The target was a HIRAN domain-containing protein from Clostridium, possibly represented here by a single domain. Its site was a surface formed mostly of strands, with hydrophobic side chains lying beside polar and charged ones, and the binder was a 123-residue nanobody.

Target sequence: MKDNVIIIGYKDTEFENDKKEKISLIKVSYLTKNNGEAIGYLPSQTTFKDLDKQRILQSLDCVPGLFEAEYGVVPGKNNKPELKVISFNFVKPIQISSLFESK

Starting nanobody: QVQLVESGGGLVQAGGSLRLSCAASGSISSLKIMGWYRQAPGKERELVAAIVLQTYIKYADSVKGRFTISRDNAKNTVYLQMNSLKPEDTAVYYCNFRLLYPGGDLFRSDEYWGKGTPVTVSS

Modelled complex:
Amino acid sequence: MKDNVIIIGYKDTEFENDKKEKISLIKVSYLTKNNGEAIGYLPSQTTFKDLDKQRILQSLDCVPGLFEAEYGVVPGKNNKPELKVISFNFVKPIQISSLFESK
Amino acid sequence: QVQLVESGGGLVQAGGSLRLSCAASGSISSLKIMGWYRQAPGKERELVAAIVLQTYIKYADSVKGRFTISRDNAKNTVYLQMNSLKPEDTAVYYCNFRLLYPGGDLFRSDEYWGKGTPVTVSS
């Protein structure tokens, strides 16, 4: 299942936790279609770790941008089935920075 | 706003069969997960079977090959066919619907539960 999203930004993070384990993740901020519960578009965030992070980074050709998001079933808490964005395919850039400029 | 009504539970001898039904009322989107959970006395509620987006079906290992989940979208109804029943299948069975909304890390959902239908399997 696929849907259009706007990726507004991402944060690449690496650190060690208290157990001295390397934590490598990316947090991607994006907008989806309005579900009718809000005025406008509320931001969402999704996280990818380790090998998934590397794959996702390679797909983020230009941010901010329009992307096609692919959904997948993942295990949740207590092995409960959940849905998540599992990949992004770049469509086109979205220019935002100039919108903050006064004229 | 969604109400779930289970039926089909009861007392059955080991080796027998039961068919549970769960009818949903109200406005139901196609972006949903439908499922069955059960809770035996003194135990935590556990997933039995789920249908995700009409295409992906997940079963608990303990029921694979014996239980079959199915649906009738026209009636907003989900079924659980339980064959070769064992005493360890004795539990209260709960219907669960989750209406999904794209976004977030894991998709957000509105979750609805039935009141439960007891199933007793005698040896």
């Amino acid at each position: 299942m696929k849907d259009n999203v706007i990726i507004i930004g991402y944060k690449d993070t690496e650190f060690e936790n208290d157990k001295k384990e390397k934590i490598s993740l990316i947090k991607v901020s994006y907008l989806t279609k309005n579900n009718g519960e809000a005025i406008g578009y509320l931001p969402s965030q999704t996280t990818f770790k380790d090998l998934d992070k590397q794959r996702i980074l390679q797909s983020l050709d230009c941010v901010p941008g329009l992307f096609e998001a692919e959904y997948g079933v993942v295990p949740g808490k207590n092995n409960k089935p959940e849905l998540k964005v599992i990949s992004f395919n770049f469509v086109k850039p979205i220019q935002i920075s100039s919108l903050f400029e006064s004229k | 706003q969604v109400q779930l009504v289970e039926s089909g539970g009861g007392l059955v001898q080991a080796g027998g069969s039961l068919r549970l039904s769960c009818a949903a009322s109200g406005s139901i989107s196609s972006l949903k997960i439908m499922g069955w959970y059960r809770q035996a006395p003194g135990k935590e509620r556990e997933l039995v079977a789920a249908i995700v987006l009409q295409t992906y079906i997940k079963y608990a290992d303990s029921v694979k090959g014996r239980f079959t989940i199915s649906r009738d979208n026209a009636k907003n109804t989900v079924y659980l066919q339980m064959n070769s029943l064992k005493p360890e299948d004795t539990a209260v069975y709960y219907c669960n619907f989750r209406l999904l909304y794209p976004g977030g890390d894991l998709f957000r959902s509105d979750e609805y539960w039935g009141k439960g239908t007891p199933v007793t399997v005698s040896s």

Residues are numbered sequentially along each chain, not by an antibody scheme. All structures were computed, and every verdict on binding was a prediction from a modelled interface, not a measurement.

Initially, the nanobody's CDR2 rested on target M1, V73 and L83, while CDR3 met the stretch from K80 to V85, along with Y30, S44 to T47 and Y71. Each round edited the nanobody that was the running best and was judged against it.

Round 1 combined Y56N in CDR2 with G104D in CDR3 and gave a poorer predicted binder. Y56 had packed against target V73, and the backbone of G104 had hydrogen-bonded to target Y30 and S44. The variant could not be placed reliably. Aspartate may have crowded the glycine's position, but the edits were not separated.

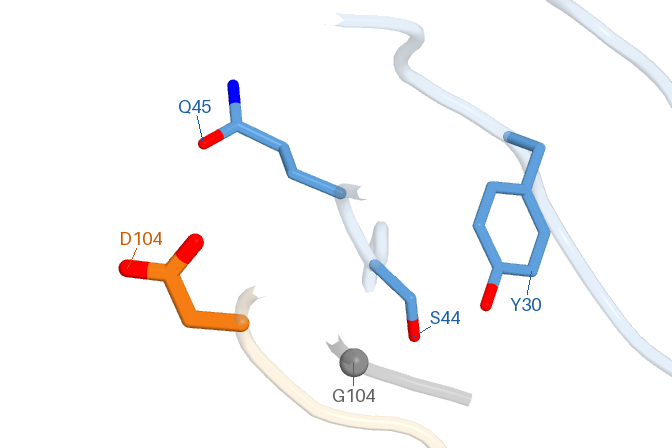
G104D near target Y30, S44 and Q45, with the old side chain gray, the new one orange and target residues blue. The close-ups each come from a single predicted structure, whose polar contacts are dashed; the description keeps to bonds found in a majority of the models.

In round 2, L106I in CDR3 improved the modelled interface and was carried forward. Both side chains packed against target E82 and K84, so the contacts did not explain the gain. Isoleucine's beta branching may have suited the extended backbone beside the target strand.

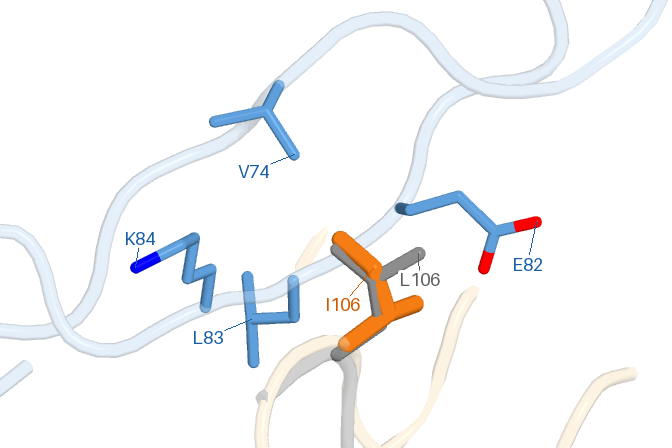
L106I beside target V74, E82, L83 and K84.

Round 3 paired K32N in CDR1 with L53G in CDR2, and the variant outperformed in silico, becoming the running best. Position 32 had no lasting target contact in either form. Glycine gave up L53's packing on target M1 and L83, while binder L31 gained contact with L83. Removing bulk perhaps let CDR1 settle closer, though neither edit could be credited alone.

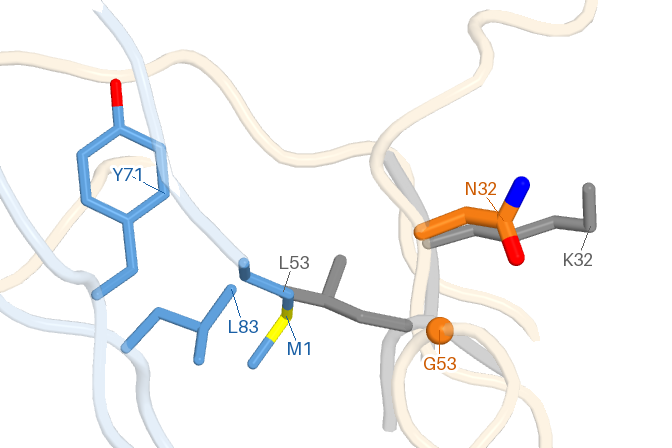
L53G and K32N, with target M1, Y71 and L83.

With the CDR3 edits P102S and G104L in round 4, the modelled interface deteriorated sharply. P102 had lain against target Y71 and G104 had bonded to Y30 and S44, but no dependable pose remained. Losing proline's rigidity or adding bulk at the glycine could each have disturbed the loop.

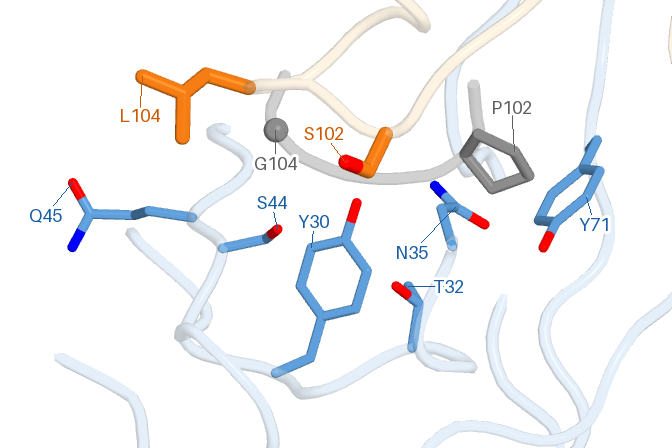
P102S and G104L laid onto the earlier pose, with target Y30, S44 and Y71.

Y56R, alone in round 5, produced a much poorer predicted binder, whose placement was uncertain. Tyrosine had covered target V73, and a long, positively charged side chain was probably ill suited to that nonpolar neighbour.

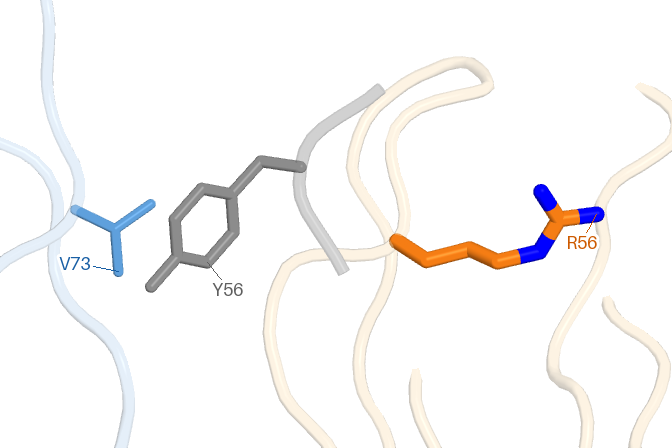
Y56R laid onto the earlier pose, next to target V73.

Round 6 introduced L100I and I106F in CDR3, and the pair underperformed badly in silico. L100 had packed on target L83, and I106 on E82 and K84. Both replacements were hydrophobic, so altered shape was a plausible cause, but without a credible pose neither could be singled out.

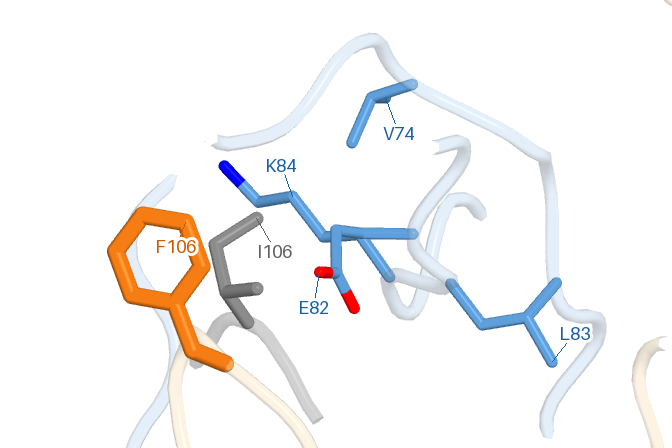
I106F beside target V74, E82, L83 and K84.

In round 7, L100T left predicted binding essentially unchanged and was not retained. Threonine touched target L83 as leucine had, suggesting that a smaller, partly polar side chain was enough there.

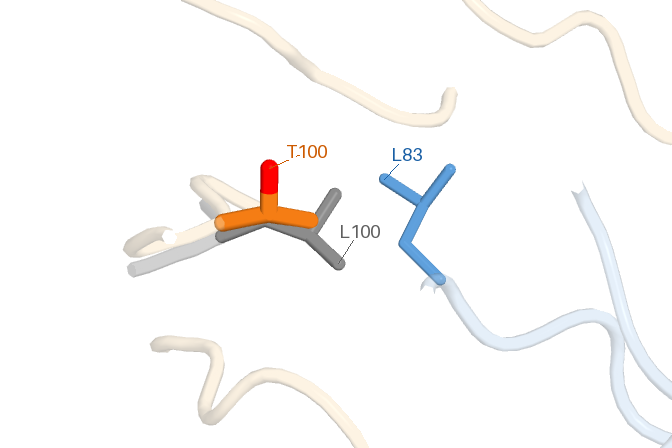
L100T against target L83.

K58N in CDR2 and F107W in CDR3, combined in round 8, made a far poorer predicted binder with no trustworthy pose. K58 had only grazed target N79, whereas F107 had packed among Y71, L83, K84 and V85 and formed a backbone hydrogen bond with L83. An oversized indole was the likelier cause, although it was not tested alone.

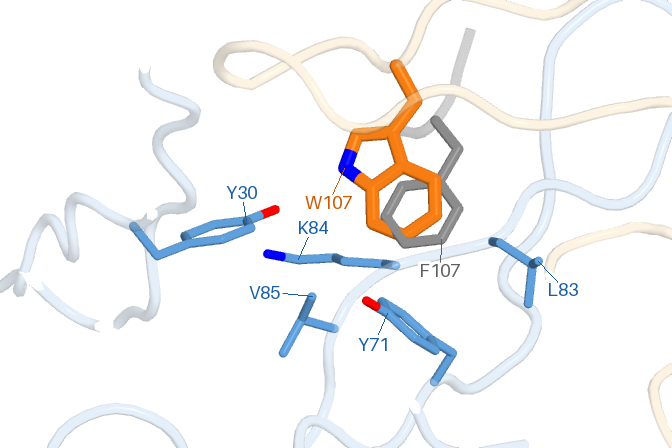
F107W among target Y30, Y71, L83, K84 and V85.

Round 9 brought G104I and E111Y to CDR3, and the modelled interface deteriorated severely, leaving the binder's position unresolved. Isoleucine added bulk where the glycine backbone had met target Y30 and S44, and tyrosine could not reproduce E111's salt bridge to target K80. Either might have been responsible.

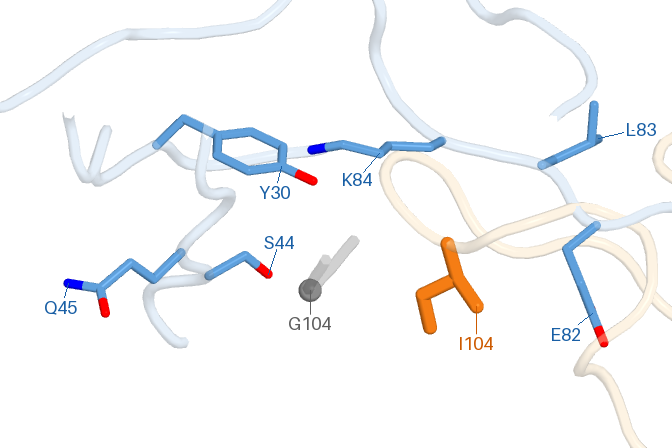
G104I laid onto the earlier pose, near target Y30, S44 and Q45.

The single edit F107V in round 10 underperformed by a wide margin in silico and yielded no reliable complex. Valine was presumably too short to fill the phenyl ring's place among target Y71, L83, K84 and V85, so hydrophobicity alone appeared insufficient.

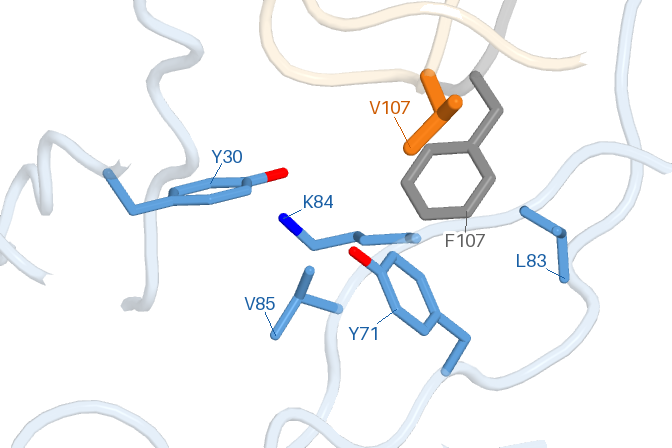
F107V among target Y30, Y71, L83, K84 and V85.

In round 11, D105L in CDR3 gave a much poorer predicted binder, again without a settled pose. Aspartate had hydrogen-bonded to target T46 and the T47 backbone and formed a salt bridge with K84, while its own backbone paired with that of Q45. Leucine, though similar in shape, could supply none of the polar side-chain bonds, which probably explained the loss.

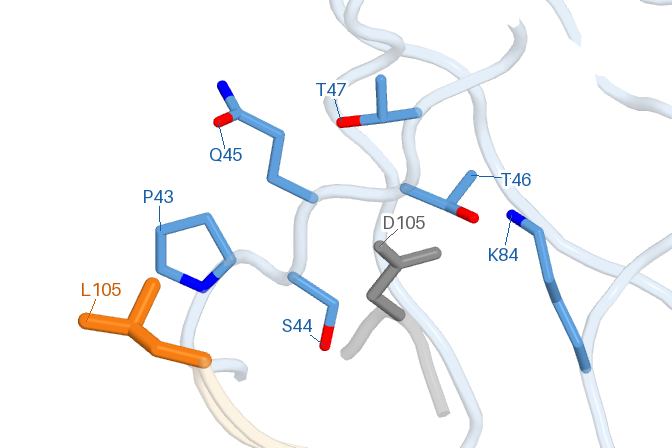
D105L laid onto the earlier pose, with target Q45, T46, T47 and K84.

Round 12 joined L99N to L100T in CDR3, and this better predicted binder became the running best. T100 kept the packing on target L83, and neither residue at 99 contacted the target consistently. Since L100T alone had been neutral, the gain pointed to L99N, by itself or in concert with threonine. An effect on loop shape was possible, but the contacts offered no explanation.

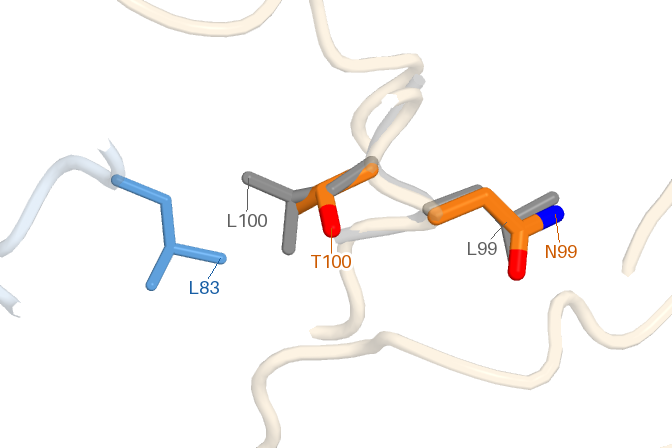
L100T and L99N near target L83.

G104A and F107E, in round 13, caused the modelled interface to deteriorate greatly, and the binder shifted. Alanine merely brushed target P43 and S44 in place of glycine's hydrogen bonds, and glutamate held none of F107's contacts, consistent with a charge being unwelcome in that hydrophobic patch. Binder D105 lost its hydrogen bonds to target Q45 and T46. New contacts from binder S27, S30 and I33 to target E37, D3 and P81, respectively, did not compensate.

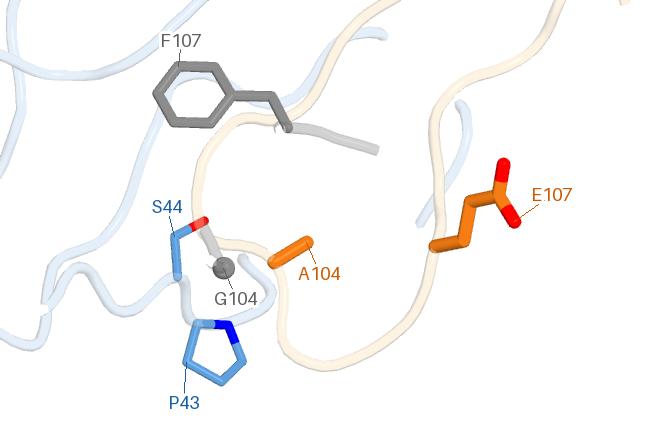
F107E and G104A near target P43 and S44, with the old binder laid onto the new pose.

Round 14 tested Y56A, which performed about equally in silico, so tyrosine stayed. Alanine lost the contact with target V73, but binder I57 took it up, and binder L47 met target P81. The ring thus seemed dispensable, implying that the Y56R result reflected what arginine introduced more than what it replaced.

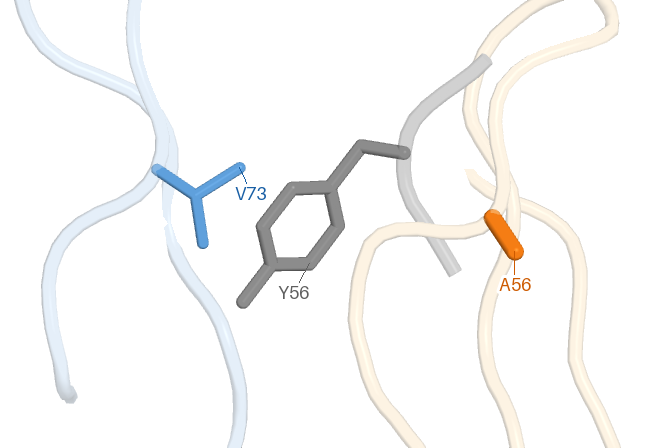
Y56A near target V73.

In round 15, I33P in CDR1 with G103L in CDR3 proved a far poorer predicted binder and could not be positioned with confidence. I33 had packed on target L83, and G103 had lightly touched Y30, T32 and S44. Proline may have distorted the backbone, or leucine may have lacked room.

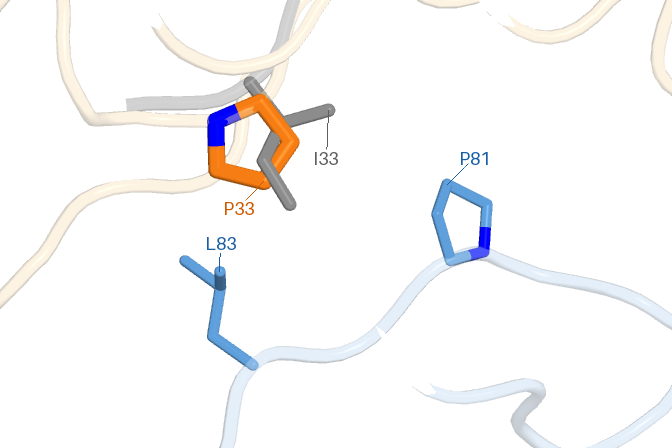
I33P laid onto the earlier pose, near target P81 and L83.

Round 16 combined L31I in CDR1 with I106M in CDR3, and the variant underperformed heavily in silico. I31 kept leucine's contacts with target M1 and Y71 but lost L83. M106 still touched target E82 but exchanged K84 for V74. Both conservative edits therefore withdrew packing from the same target strand, a possible reason for the decline.

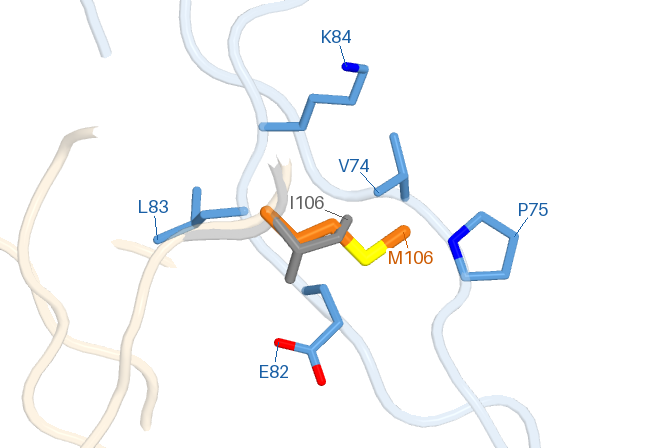
I106M with target V74, P75, E82, L83 and K84.

The best design overall came from round 12 and carried K32N, L53G, L99N, L100T and L106I. It was a far better predicted binder than the start, although its interface was modelled with only moderate confidence.

Final nanobody: QVQLVESGGGLVQAGGSLRLSCAASGSISSLNIMGWYRQAPGKERELVAAIVGQTYIKYADSVKGRFTISRDNAKNTVYLQMNSLKPEDTAVYYCNFRNTYPGGDIFRSDEYWGKGTPVTVSS

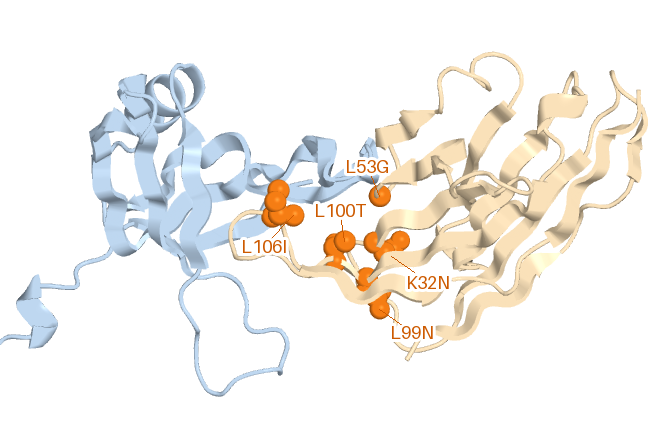
The final complex, with the target pale blue, the binder pale orange and side chains that differ from the start as orange spheres.

Taken together, the predictions favored a CDR3 fitted closely to the target strand from K80 to V85. The clearest preferences were for phenylalanine at binder position 107, against target Y71, L83 and V85, and aspartate at 105, bonding to target T46, T47 and K84. Isoleucine was preferred to leucine at 106. Glycine appeared the safest choice at 104, although every replacement there came with another edit.

Around this core, the best model covered target L83 with binder L31, I33, V52 and T100, and target Y71 with L31 and P102. Binder R98, R108 and E111 formed salt bridges with target E82, E37 and K80, respectively, though none was tested alone. Positions 53, 56 and 100 could accommodate smaller residues. The predictions argued against arginine beside target V73, a nonpolar residue at binder 105 and a small aliphatic one at 107, and, less directly, against extra bulk at 103 and 104 or a larger or charged side chain at 107.